# Tuning a nanobody against a Mycobacteroides DUF4333 protein

The target was a DUF4333 domain-containing protein from Mycobacteroides.

Target sequence: MAEIPKSQLESDLKQAIKAKTGTSMRTVECKGPLKGQIGFKQYCVATAETDGSSAGVEVTATSVKGDGIDYDIEFVPAS

Starting nanobody (both chains numbered sequentially, with no antibody scheme): EVQLVESGGGLVQAGGSLRLSCVASGITIKDDTLAWYRQPPGNERDWVATILPYGTNYADSVKGRFTVSRDNAKNTLYLQMNSLEPEDTATYYCWDVMADIWGQGTLVTVSS

A model of the two together, with the target as the first chain:
């Protein structure tokens, strides 16, 4: 897969954050797509549904497959 | 009624492998977000891995050893566990995040 487009990445990240942390996100806004290059980093901002607080999310591609891209999620200070 | 049922747990020696299954009924899991969690004895549930429509992610402690997958024809989520260590001993649960449905769990015991 060459990339996960921006809107699809944002949708996936809402679910990935909920799966990992149990926290529902109101929005996830990414700067762009996640390119299918191991080590590629994308930056996003996630806003929590409960209190509207925001956190930065760093997404790192770790594996590239024909039908998807595996990635790591790290919460980072918003920039 | 919607159910997730885990199976494939058991006793295995350190360094061994197991494959867990999570069979869904009453819902179709295609395109759902599903996760594996584990609860070590006397501890809280810890996140293990997530499968999403466009990718997967893994806890640091299991990367390179565990692989999550799904078989849509069988409506089943899998967790392939390799290079098992005693620290992997836990009850393993599957969770359909979108439906908010948990399975009952399957016990994995890894002996040294």
């Amino acid at each position: 897969m060459a990339e996960i487009p921006k809107s699809q990445l944002e949708s996936d990240l809402k679910q990935a954050i909920k799966a990992k942390t149990g926290t529902s996100m109101r929005t996830v806004e990414c700067k762009g797509p996640l390119k299918g290059q191991i080590g590629f980093k994308q930056y996003c901002v996630a806003t929590a549904e409960t209190d509207g607080s925001s956190a930065g999310v760093e997404v790192t591609a770790t594996s590239v497959k024909g039908d998807g891209i595996d990635y790591d999620i790290e919460f980072v200070p918003a920039s | 009624e919607v159910q997730l049922v885990e199976s494939g747990g058991g006793l295995v020696q350190a360094g061994g492998s197991l494959r867990l299954s999570c069979v869904a009924s009453g819902i179709t899991i295609k395109d759902d977000t599903l996760a594996w969690y584990r609860q070590p004895p006397g501890n809280e549930r810890d996140w293990v891995a997530t499968i999403l429509p466009y990718g997967t992610n893994y806890a640091d402690s299991v990367k390179g050893r565990f692989t999550v997958s799904r078989d849509n024809a069988k409506n089943t989520l899998y967790l392939q566990m390799n290079s098992l260590e005693p620290e992997d001993t836990a009850t393993y649960y599957c969770w359909d995040v979108m439906a908010d449905i948990w399975g009952q769990g399957t016990l994995v015991t890894v002996s040294s």

However plausible they look, the structures and binding effects below were all computed, not measured.

## Trial 1: M98T

Met98, in the nanobody's CDR3, only grazed target Gln15. Replacing it with threonine left predicted affinity essentially unchanged. Thr98 formed a hydrogen bond to Gln15, which may have done little more than replace bonds to water. The starting sequence remained the working design.

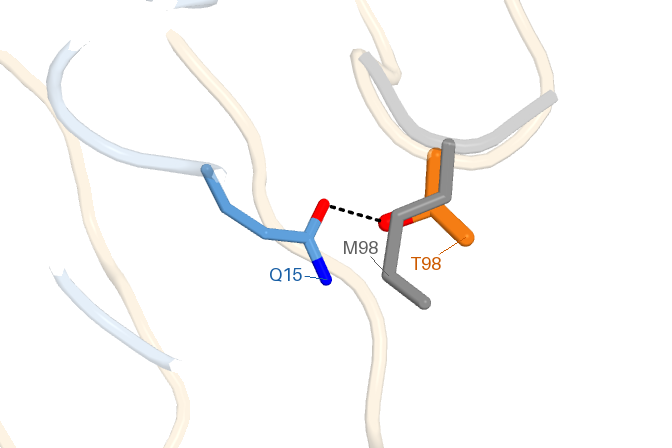
M98T beside target Gln15, with the old side chain in gray, the new one in orange and the target in blue. Only one of the repeated predictions is pictured each time, with dashes for its possible hydrogen bonds; the text follows the consensus of the predictions, so the two can differ.

## Trial 2: L52N

Leu52 in CDR2 rested against Asp12, Gln15 and Ala16 on the target's helix. With asparagine there, predicted affinity decreased sharply, and leucine was kept. The variant could not be placed reliably on the target. A polar amide was probably a poor substitute for a hydrophobic side chain covering the helix.

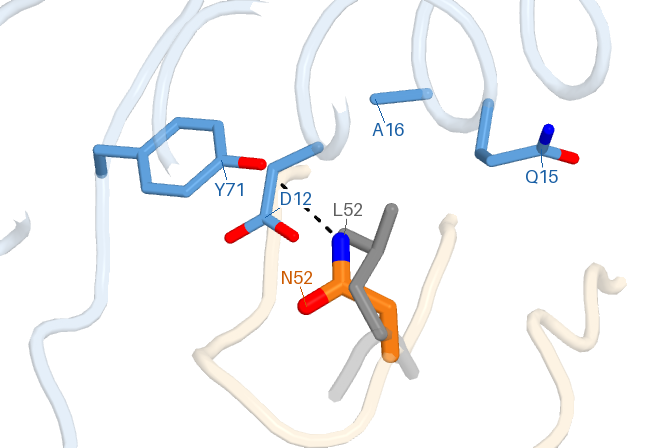
L52N with target Asp12, Gln15, Ala16 and Tyr71.

## Trial 3: P53Y

Tyrosine replaced CDR2 Pro53, which made only glancing contact with target Asp12. Predicted affinity held about level, so the substitution was not adopted. Despite its size, Tyr53 also just brushed Asp12, suggesting that the ring found no useful surface.

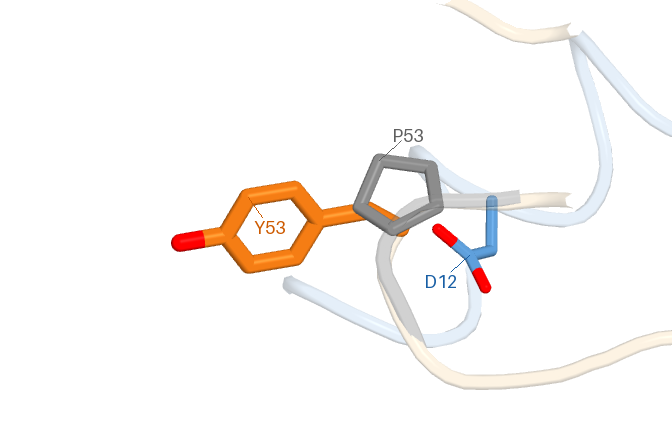
P53Y beside target Asp12.

## Trial 4: T50R

Thr50 in CDR2 sat against Ala19 of the target helix. Substituting arginine caused a large decrease in predicted affinity, and threonine stayed. No dependable binding mode emerged. There was probably too little room against the helix for a long side chain, and burying its charge would have added to the cost.

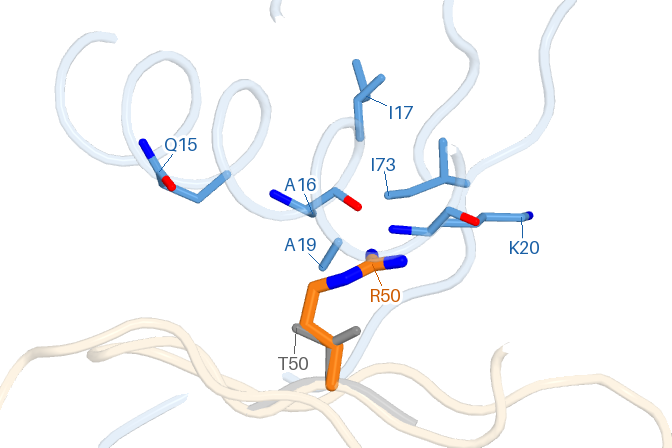
T50R laid onto the earlier design's pose, with target Gln15, Ala16, Ile17, Ala19, Lys20 and Ile73.

## Trial 5: P53R

Binder Pro53, in marginal contact with target Asp12, was changed to arginine. Predicted affinity increased, and P53R entered the working design. Arg53 hydrogen-bonded to target Gln8, while binder Tyr54 lost its packing and backbone hydrogen bond with Asp12. Arginine's reach to a polar helix residue may have helped, although that bond did not persist in later models.

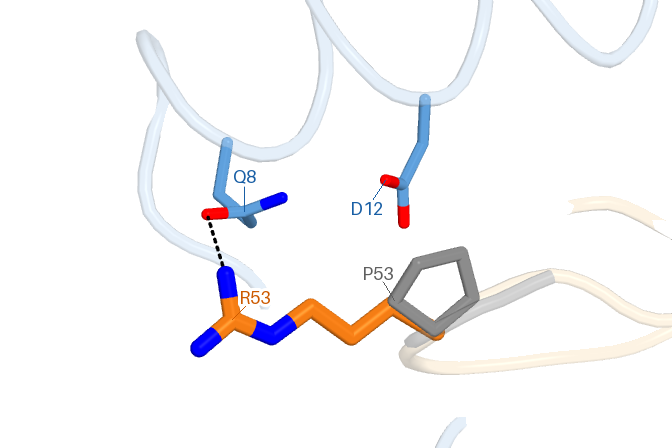
P53R with target Gln8 and Asp12.

## Trial 6: T33S

Thr33 in CDR1 lay against target Gln15, and the change to serine removed a methyl group. The result was an increase in predicted affinity, so T33S was carried forward. Ser33 still touched Gln15. In CDR2, Tyr54 regained its backbone bond to target Asp12, and Asn57 now packed against target Tyr71 and hydrogen-bonded to its backbone. The smaller side chain may have let the nanobody settle more favorably.

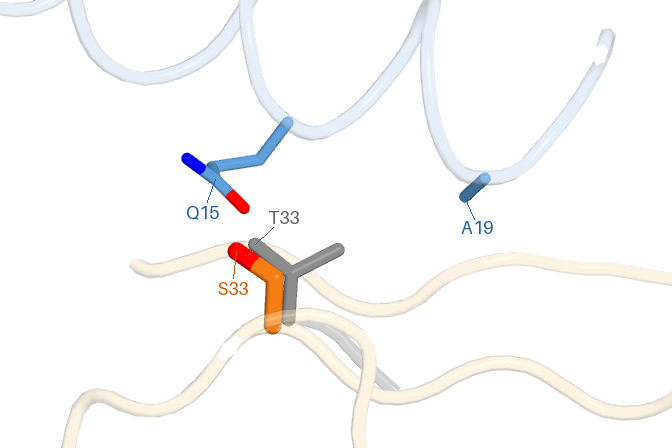
T33S with target Gln15 and Ala19.

## Trial 7: Y54F

The side chain of CDR2 Tyr54 nestled against target Met1, Ile4 and Gln8 and hydrogen-bonded to Gln8, while its backbone bonded to target Asp12 and Ile69. Phenylalanine decreased predicted affinity steeply and was rejected. Phe54 preserved the packing and backbone bonds but not the bond to Gln8, and binder Asn57 lost its hold on target Tyr71. The hydroxyl thus appeared important, directly or through how the loop sat.

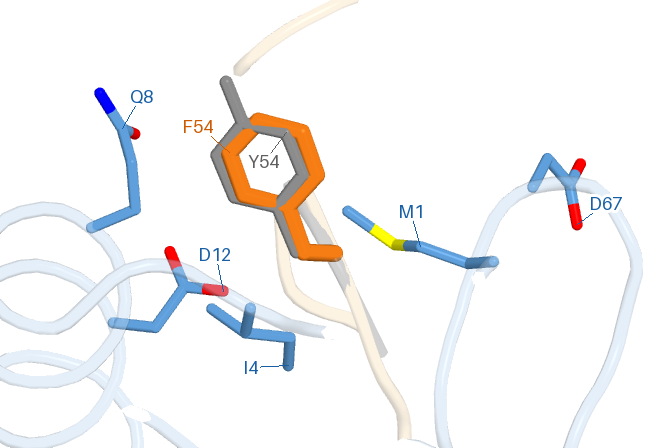
Y54F with target Met1, Ile4, Gln8, Asp12 and Asp67.

## Trial 8: L52I and N57G

In CDR2, Leu52 covered target Asp12, Gln15 and Ala16, while Asn57 touched target Tyr71 and bonded to its backbone. Changing them to isoleucine and glycine decreased predicted affinity greatly, and neither was kept. The modelled complex was too uncertain to read contacts from. Isoleucine's branching may have fitted the helix poorly, or glycine may have loosened the loop, but the effects could not be separated.

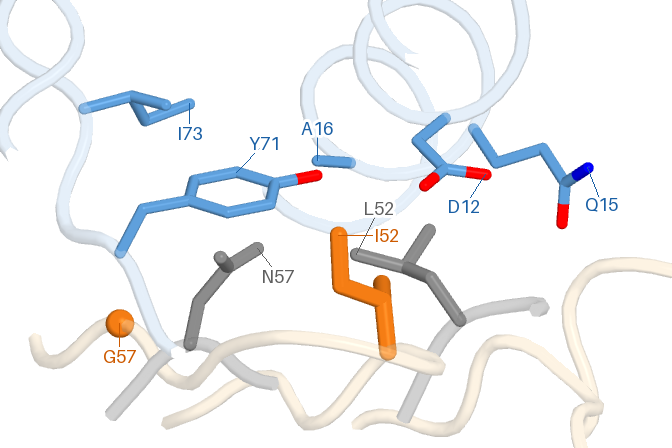
L52I and N57G with target Asp12, Gln15, Ala16, Tyr71 and Ile73.

## Trial 9: Y54N and Y58L

Asparagine replaced binder Tyr54, which lay against target Met1, Ile4 and Gln8, and leucine replaced binder Tyr58, which skimmed target Asp70 and Asp72. Predicted affinity showed a large decrease, so both tyrosines stayed. Asn54 retained only the backbone bond to target Ile69, and Leu58 grazed Asp72. Lost ring packing at position 54 was a likely cause, though Y58L may have contributed.

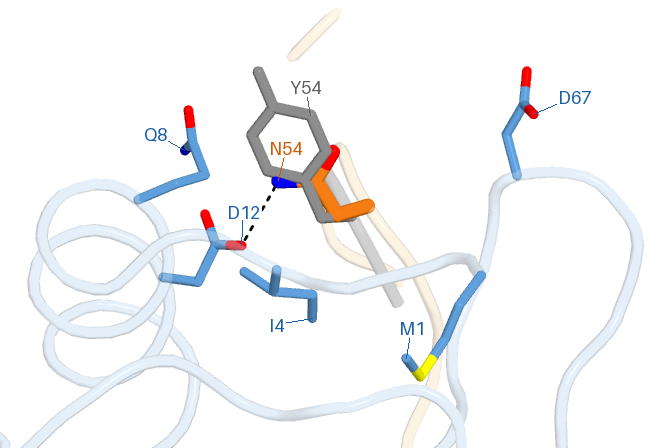
Y54N with target Met1, Ile4, Gln8, Asp12 and Asp67.

## Trial 10: Y54V

Valine took the place of binder Tyr54 against target Met1, Ile4 and Gln8. Predicted affinity decreased substantially, and the substitution was dropped. Val54 still touched those residues, but its hydrogen bonds to target Gln8 and Asp12 were gone, as was the bond from binder Asn57 to target Tyr71. Hydrophobic contact alone seemed insufficient here.

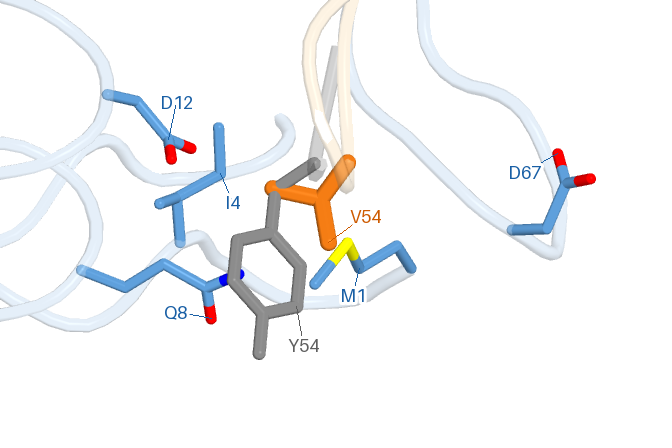
Y54V with target Met1, Ile4, Gln8, Asp12 and Asp67.

## Trial 11: Y54R

Binder Tyr54, with its ring on target Met1, Ile4 and Gln8, was exchanged for arginine. A steep decrease in predicted affinity followed, leaving the working design as it was. Arg54 hydrogen-bonded to the backbones of target Glu3 and Asp67 and still touched Ile4, but gave up Met1, Gln8 and Asp12. New bonds from a flexible, charged side chain apparently could not repay those losses.

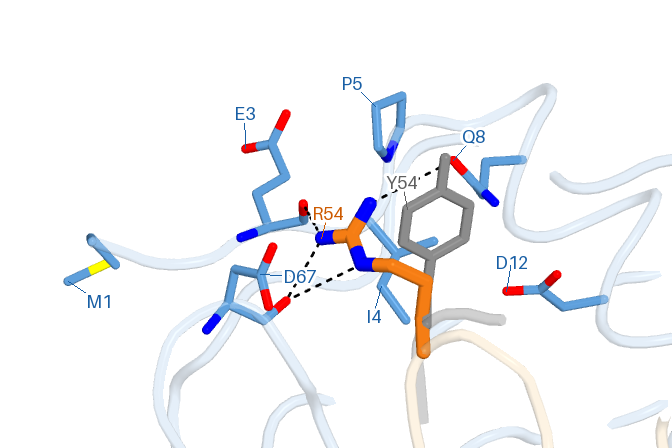
Y54R with target Met1, Glu3, Ile4, Pro5, Gln8, Asp12 and Asp67.

## Trial 12: R53H and G55P

In the working design, CDR2 Arg53 now only brushed target Asp12, and Gly55 lightly touched target Asp12, Ile69 and Asp70. With histidine and proline in their places, predicted affinity decreased sharply, and the pair was discarded. No trustworthy arrangement of the complex was found. Proline may have distorted the backbone between binder Tyr54 and Thr56, which both paired with a target strand, but an effect of histidine could not be excluded.

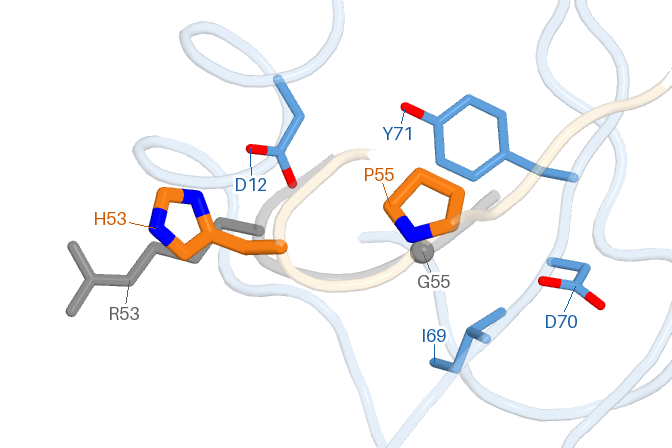
R53H and G55P with target Asp12, Ile69, Asp70 and Tyr71.

## Trial 13: Y54W

Tryptophan was substituted for binder Tyr54, which packed against target Met1, Ile4 and Gln8 and hydrogen-bonded to Gln8. Predicted affinity decreased by a wide margin, so tyrosine was retained. Trp54 kept the packing and extended it to target Asp12, but lacked the Gln8 bond. Hydrogen bonds from the binder's Thr56 backbone to target Asp70 and from its Asn57 to target Tyr71 also disappeared. The larger ring may have shifted CDR2 against the strand.

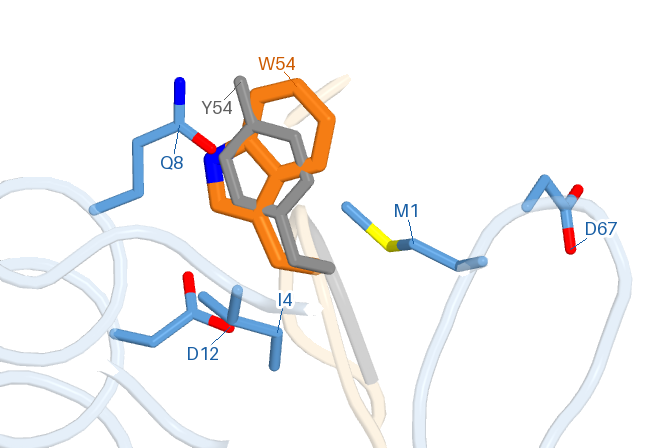
Y54W with target Met1, Ile4, Gln8, Asp12 and Asp67.

## Trial 14: N57V and D100E

Asn57 in CDR2 touched target Tyr71 and bonded to its backbone, whereas Asp100 in CDR3 had no consistent target contact. Valine and glutamate together increased predicted affinity, and both joined the working design. Val57 gave up the hydrogen bond but packed against target Tyr71 and Ile73. Glu100, a methylene longer than aspartate, lay against target Lys18 and formed a salt bridge with it. Better hydrophobic cover of the strand, the charge pair, or both could explain the gain.

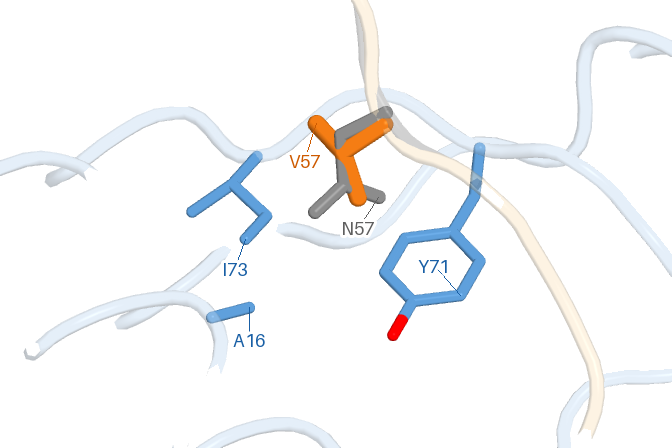
N57V with target Ala16, Tyr71 and Ile73.

## Trial 15: V57S and E100Q

Serine replaced binder Val57, which covered target Tyr71 and Ile73, and glutamine replaced binder Glu100, the salt-bridge partner of target Lys18. This pair decreased predicted affinity heavily and was not kept. Both new side chains made only faint contact with those partners, and the salt bridge vanished. That supported a role for the packing or the charge, without showing which mattered more.

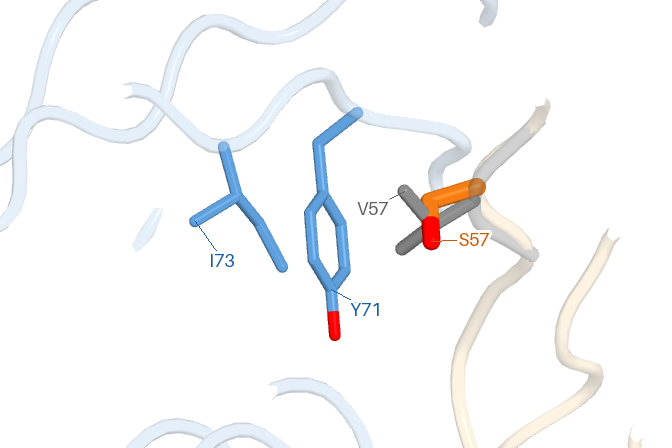
V57S with target Tyr71 and Ile73.

## Trial 16: L52R and Y54L

Binder Leu52, on target Asp12, Gln15 and Ala16, became arginine, and binder Tyr54, on target Met1, Ile4 and Gln8, became leucine. There was a large decrease in predicted affinity, and the working design stood. The variant had no reliable placement on the target. Either a charge at a hydrophobic contact or the loss of tyrosine could have been responsible.

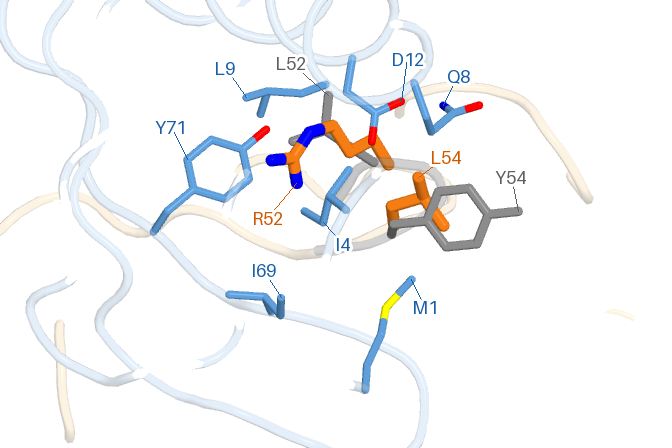
L52R and Y54L laid onto the earlier design's pose, with target Met1, Ile4, Gln8, Leu9, Asp12, Ile69 and Tyr71.

## Trial 17: V97E

Val97 in CDR3 packed against target Gln15 and Lys18, with its backbone hydrogen-bonded to Lys18. On changing it to glutamate, predicted affinity decreased greatly, so valine stayed. Glu97 made a salt bridge to Lys18 but lost the backbone bond and the Gln15 contact. Binder Trp95 also lost its packing against target Lys18 and Ala19, and binder Tyr37 its bond to the Ala19 backbone. With binder Glu100 already pairing with Lys18, another carboxylate probably offered too little to offset the disruption.

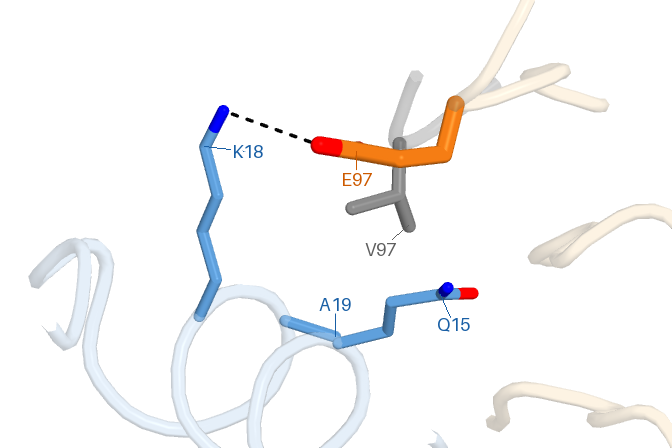
V97E with target Gln15, Lys18 and Ala19.

## Trial 18: G55H

Histidine replaced CDR2 Gly55, which only skimmed target Ile69 and Asp70. Predicted affinity decreased sharply, and glycine was kept. His55 packed against target Ile4, Asp12 and Tyr71 and hydrogen-bonded to Asp12. However, binder Leu52 lost its packing with target Gln15 and Ala16, as did binder Tyr54 with Ile4. The added bulk appeared to wedge more valuable neighbors out of place.

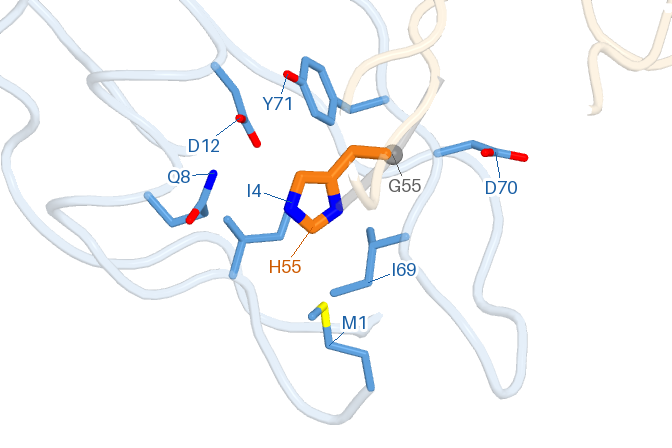
G55H with target Met1, Ile4, Gln8, Asp12, Ile69, Asp70 and Tyr71.

## The best design and what this target wants

The best design came from trial 14 and carried T33S, P53R, N57V and D100E. Its interface was modelled with confidence, and its predicted affinity showed a large increase over the start.

Final nanobody: EVQLVESGGGLVQAGGSLRLSCVASGITIKDDSLAWYRQPPGNERDWVATILRYGTVYADSVKGRFTVSRDNAKNTLYLQMNSLEPEDTATYYCWDVMAEIWGQGTLVTVSS

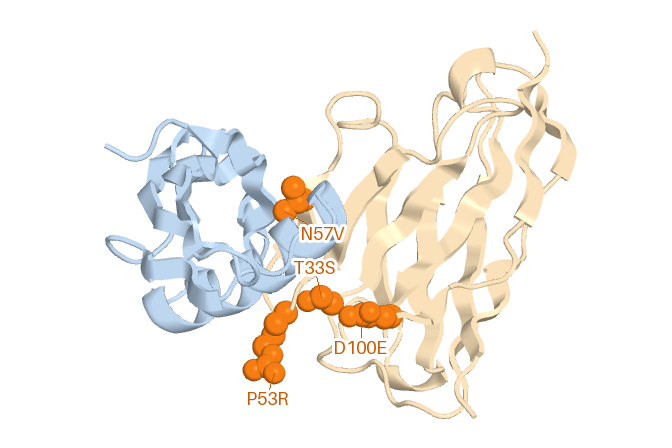
The final complex, with the target in pale blue, the nanobody in pale orange and the side chains from T33S, P53R, N57V and D100E as orange spheres.

The predictions favored a CDR2 that engaged both the target's helix and its strand. Binder Leu52 covered the helix around Ala16, while the backbones of binder Tyr54 and Thr56 paired with target Ile69 and Tyr71. Position 54 preferred tyrosine to every alternative tried, probably for its combination of ring size and hydroxyl. Compact residues were favored nearby, namely the binder's Ser33, Thr50 and Gly55, whereas position 53 tolerated bulk and did best with arginine.

Around target Lys18 and Ala19, the best model used the hydrophobic side chains of binder Trp95 and Val97, supported by framework Tyr37 and Trp47. Hydrophobic Val57 on the target strand and acidic Glu100 beside target Lys18 were favored as a pair. Framework Lys63 also formed a salt bridge with target Asp72, though its contribution was never tested.

The predictions argued against polar residues at binder position 52, bulk at 50 or 55, a negative charge at 97 and replacing Tyr54. New hydrogen bonds or salt bridges did not raise predicted affinity when they came at the expense of the main packing around the binder's Leu52, Tyr54 or Trp95.